# Tuning a nanobody against a clostridial SocA family protein

The target, a SocA family protein from Clostridia: MSVTMNRLLALVYVVTRGQEKMGAVGHTLVQKLFYLLQAGKKVPLGYKFRLYHYGPYCHELWGDLNVLEEYGYLSIKTKSNGFGYEITATDTGRAAVEENRDVEADLQDQVQELLELLGGEPVRKLEALATTHYVCNDWGEKGVNASKEQVIASVLNLKPHLHRSEVEVALTTLEEKGLNR

The starting nanobody: DVQLVESGGGLVQAGGSLRLSCAASGFTVSTSFLYWGRQAPGKGREWVSGIVGNGGITAYASSVKGRFTISRDNAKNTLYLQMNNLKPEDTALYYCVKQIIYEEPTDDDDDDDYYWGQGTQVTVSS

The target site considered here had two main parts: a mostly looped stretch from Lys48 to His59, and a region from Tyr134 to Leu158, where helices flank a short loop. Numbering runs sequentially along each chain, without an antibody scheme.

All structures and binding effects here are model predictions, not experimental findings. Each trial made one substitution in the template, the best design so far. The first template was the starting nanobody, which had no reliable pose on the target.

## CDR2 and CDR1

In the first trial, the N54G variant's affinity probably stayed level with the template's. Neither version docked convincingly, so no contacts showed what this CDR2 asparagine contributed. The template was unchanged.

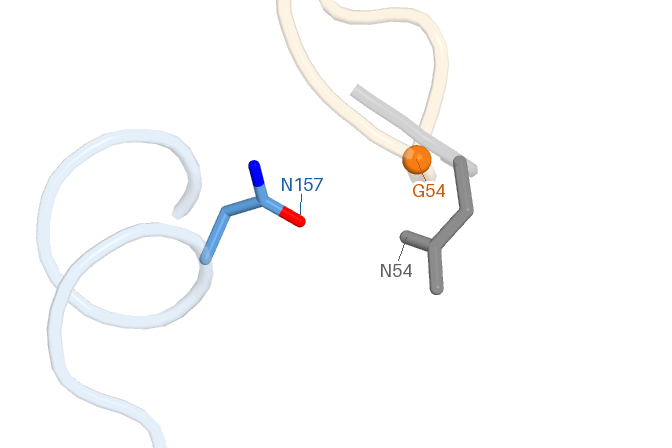
N54G near target Asn157, with the old side chain in gray, the new one in orange and target residues in blue. Here and below, any dashes link polar atoms that lie close in one sampled model; the discussion ignores those that don't recur across predictions.

With Y35D, the nanobody likely ranked below the template as a binder. A CDR1 aromatic ring gave way to a short acid, but with both poses uncertain, contacts could not explain the drop.

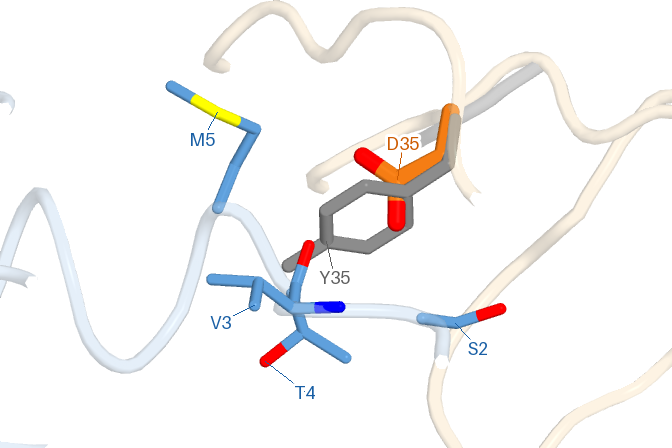
Y35D near target Ser2, Val3, Thr4 and Met5, with the old binder laid onto the new pose.

## CDR3 and the target's Arg50–His59 stretch

Against the template, Y102F was predicted to be stronger, and it became the new template. A credible pose now appeared. Binder Phe102 rested against target Arg50 and Tyr52, while its backbone hydrogen-bonded to the backbone of target Leu51 and His53. Only a hydroxyl had been removed, so that polar group may have been awkward to accommodate, though there was no trustworthy tyrosine pose for comparison.

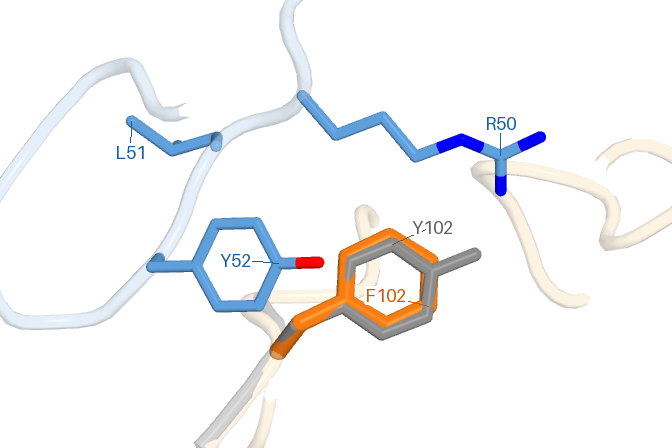
Y102F with target Arg50, Leu51 and Tyr52.

Where P105M was made, predicted affinity slipped. Binder Pro105 had lain against target Tyr57 and His59, and with methionine the pose became uncertain. Proline restricts the backbone, so it may have been shaping CDR3 as well as supplying a contact.

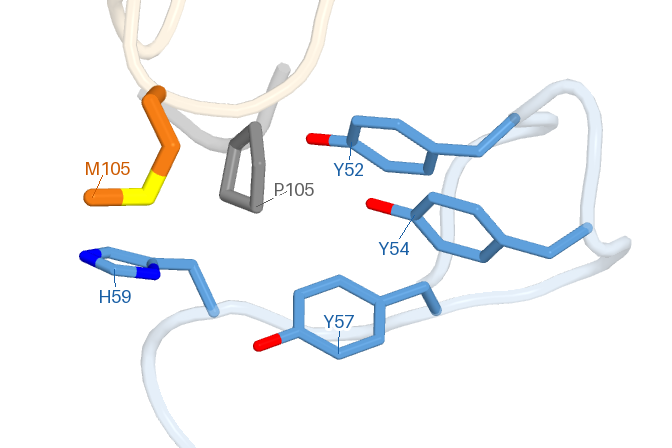
P105M near target Tyr52, Tyr54, Tyr57 and His59, with the variant laid onto the earlier design's pose.

## Around target Trp139, Lys142 and Arg50

The Y35Q variant's affinity probably sank far below the template's. In the template, binder Tyr35 hydrogen-bonded to target Trp139 and leaned on Lys142. Glutamine can also hydrogen-bond, yet it gave no dependable pose, suggesting that the ring's reach and flat face mattered.

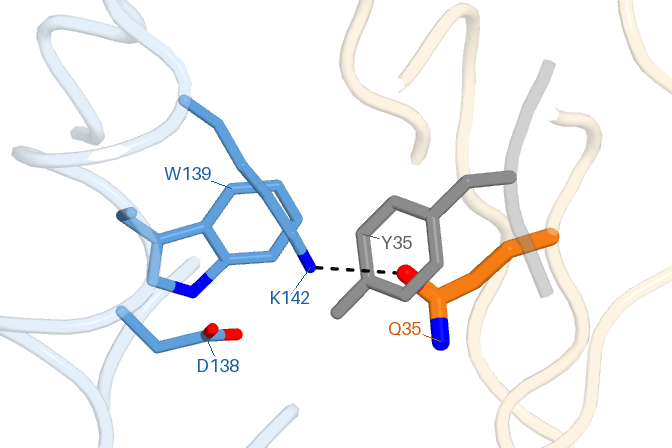
Y35Q with target Asp138, Trp139 and Lys142.

With D113L, the binder likely ranked far below the template. Asp113 in CDR3 had formed a salt bridge with target Arg50. Leucine has a similar branched shape but no charge, so the broken ion pair plausibly explained why the model could no longer place the nanobody.

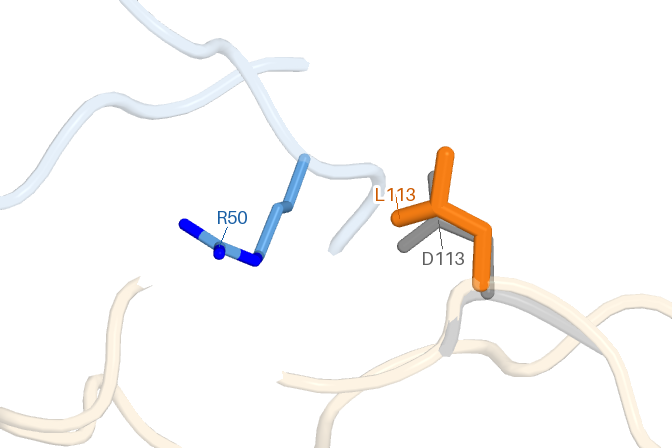
D113L with target Arg50.

## The middle of CDR3

P105V came out weaker than the template in the prediction. Valine is close to proline in size, but it too left the docking uncertain, with no assured contact to target Tyr57 or His59. Long and short hydrophobic replacements had both fallen short, pointing to the proline ring itself.

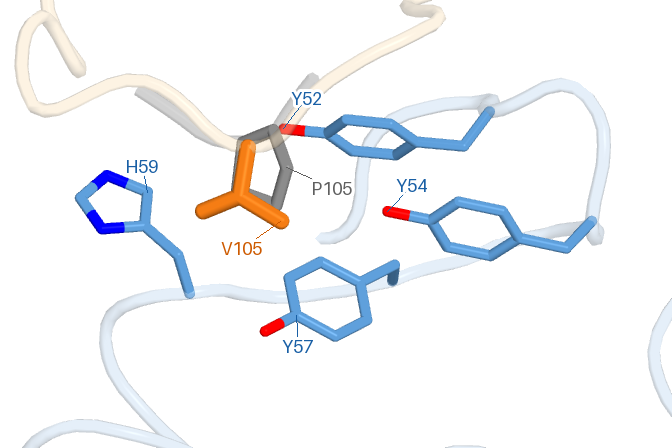
P105V with target Tyr52, Tyr54, Tyr57 and His59.

Where F102V was made, modelled affinity fell steeply. The pose that had set binder Phe102 against target Arg50 and Tyr52 was no longer supported. Valine could in principle make the same backbone hydrogen bonds, so the missing ring was the likelier cause. Together with the tyrosine result, this suggested a preference for a broad, nonpolar aromatic.

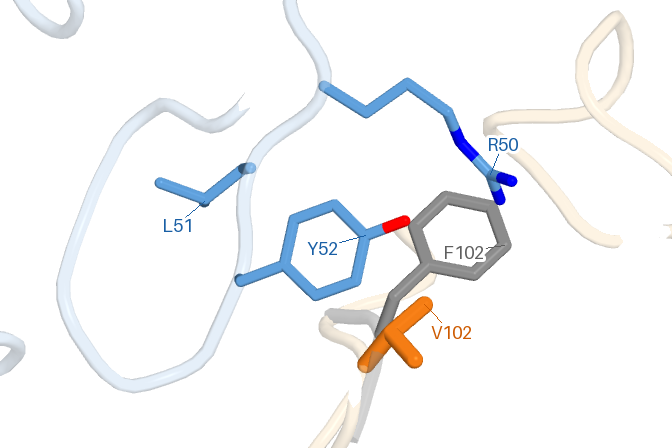
F102V with target Arg50, Leu51 and Tyr52.

## The target's helices, from Tyr134 to Leu158

The V52G variant's affinity probably dropped below the template's. Val52 in CDR2 had nestled against target Trp139, whereas the glycine version lacked a clear pose. Removing the side chain presumably left a gap beside the indole and may have loosened CDR2.

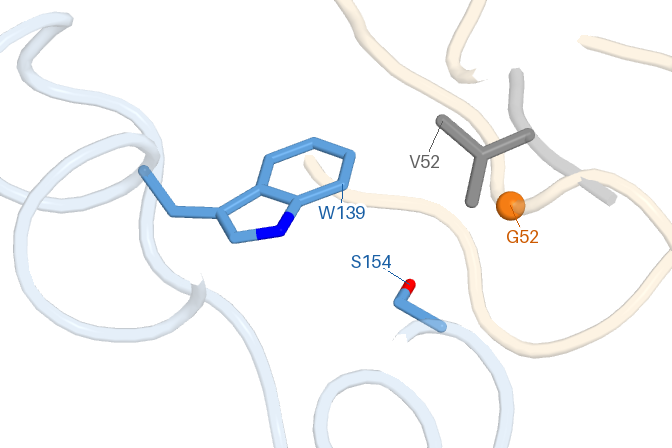
V52G with target Trp139 and Ser154.

With Q99F, the binder likely ranked well below the template. Gln99 in CDR3 had hydrogen-bonded to target Tyr134, and the variant did not dock reliably. Phenylalanine's side chain cannot make that bond, and its bulk may also have crowded the interface.

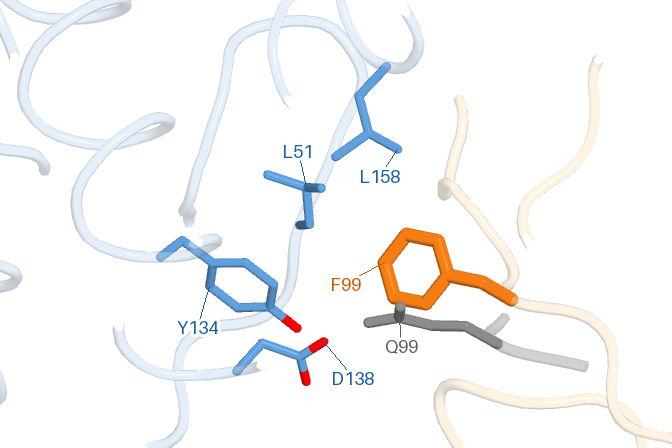
Q99F with target Leu51, Tyr134, Asp138 and Leu158.

Compared with the template, Y114D was predicted to be much weaker. Tyr114 in CDR3 had both hydrogen-bonded to target Lys142 and lain against it. An acid might seem a natural partner for lysine, but no convincing pose emerged. Aspartate probably lacked the reach and surface to replace the ring.

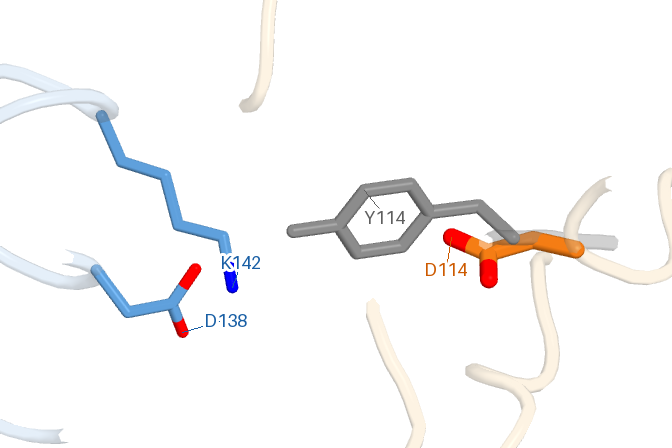
Y114D with target Asp138 and Lys142.

Where Y35L was made, computed affinity dropped sharply, and the pose became doubtful. Leucine offered hydrophobic bulk for target Lys142, but no hydroxyl for Trp139. With aspartate and glutamine also faring poorly, binder position 35 seemed to need tyrosine's combination of ring and polar tip.

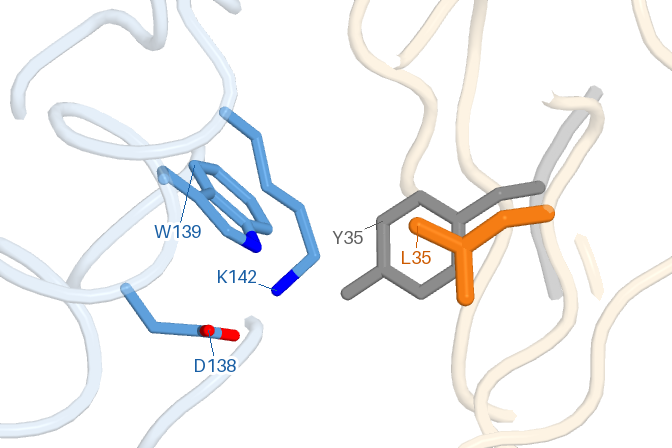
Y35L with target Asp138, Trp139 and Lys142.

The F33W variant's affinity probably rose far above the template's, and it took over as the template. Phe33 in CDR1 had packed against target Leu158. Tryptophan kept that contact, extended to Ser154 and hydrogen-bonded to Asn157. The gain plausibly came from the larger indole, which covers more helix surface and carries an NH donor that phenylalanine lacks.

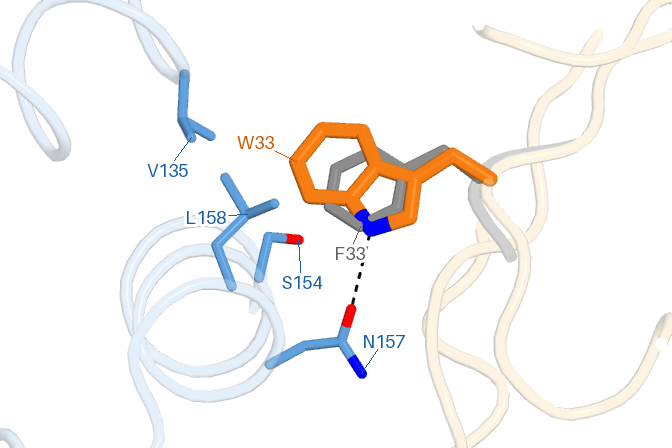
F33W with target Val135, Ser154, Asn157 and Leu158.

With G53D, the binder likely ranked far below the template. Gly53 in CDR2 had only grazed target Asn157, whereas aspartate hydrogen-bonded to it. The contacts therefore did not explain the loss, and an added hydrogen bond evidently did not guarantee a better design.

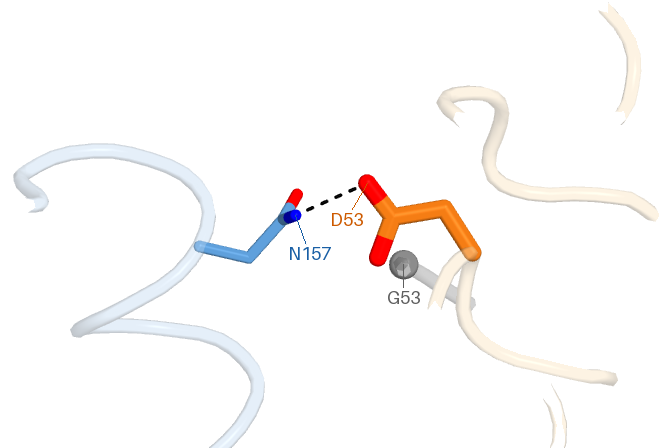
G53D with target Asn157.

Y114I was predicted to be far weaker than the template. Isoleucine could not reproduce binder Tyr114's hydrogen bond to target Lys142, and the docking became unreliable. Neither charge nor aliphatic bulk had sufficed here, suggesting that the ring and hydroxyl worked together.

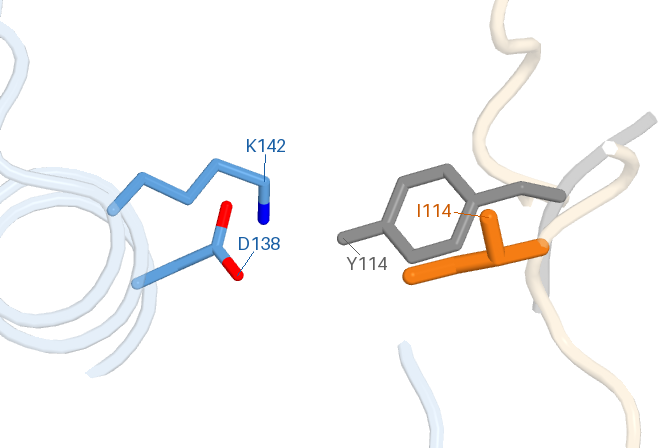
Y114I with target Asp138 and Lys142.

## CDR2 and the target's Trp139–Asn157 surface

Where G53A was made, expected affinity fell a long way. One added methyl group beside target Asn157 was enough to leave the pose unresolved. Since aspartate had also done badly, binder position 53 may have had little room for a side chain, or needed a backbone conformation that favors glycine.

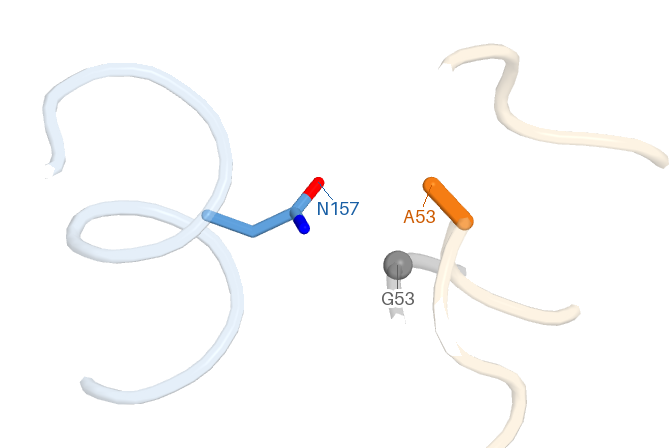
G53A with target Asn157.

The A59L variant's affinity probably rose above the template's, and the substitution was kept. Ala59 in CDR2 had just brushed target Val144, Asn145 and Ala146. Leucine settled against Trp139, Val144 and Ala146, apparently filling a hydrophobic recess. Contacts appeared elsewhere too: binder Trp33 met target Trp139, binder Ile57 met target Ser154, and binder Ser62 hydrogen-bonded to target Asn145. A snugger overall fit may thus have contributed.

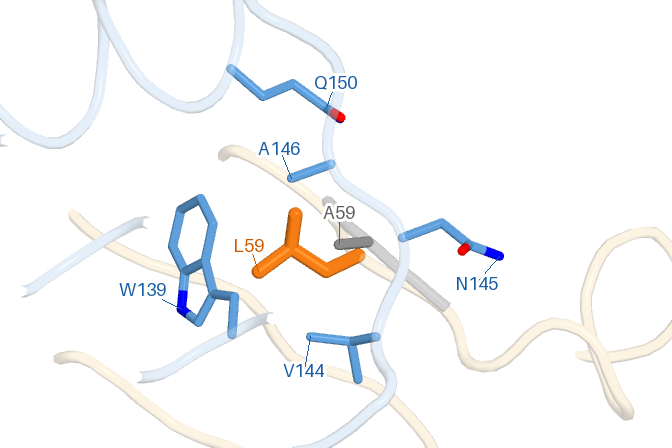
A59L with target Trp139, Val144, Asn145, Ala146 and Gln150.

## What this target wants from a binder

The best design carried Y102F, F33W and A59L. It had a confidently modelled interface and was predicted to bind far better than the starting nanobody.

Its sequence: DVQLVESGGGLVQAGGSLRLSCAASGFTVSTSWLYWGRQAPGKGREWVSGIVGNGGITLYASSVKGRFTISRDNAKNTLYLQMNNLKPEDTALYYCVKQIIFEEPTDDDDDDDYYWGQGTQVTVSS

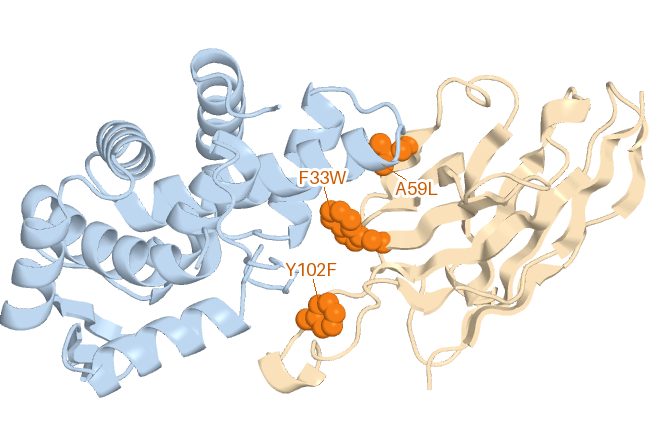
The final complex, with the target in pale blue, the binder in pale orange and side chains that differ from the start as orange spheres.

Along the target's Arg50–His59 stretch, the predictions favored a CDR3 with phenylalanine at 102, combining ring packing with backbone pairing, proline at 105 against target Tyr57 and His59, and an acid at 113 opposite target Arg50.

Around target Trp139 and Lys142, they favored binder tyrosines at 35 and 114, each supplying packing and a hydrogen bond, along with hydrophobic Val52 and Leu59. Toward target Ser154, Asn157 and Leu158, they favored a large aromatic with a donor at 33, and glycine at 53. Binder Gln99 was also worth keeping over phenylalanine, although its bond to target Tyr134 was not among the final contacts. Binder Asn54 hydrogen-bonded to target Asn157 in the final model, but had been varied only before a reliable pose existed.

The predictions argued against trading the interface aromatics for smaller polar or aliphatic residues, removing the charge at 113 or the side chain at 52, replacing Pro105, or adding a side chain at 53, even one able to hydrogen-bond.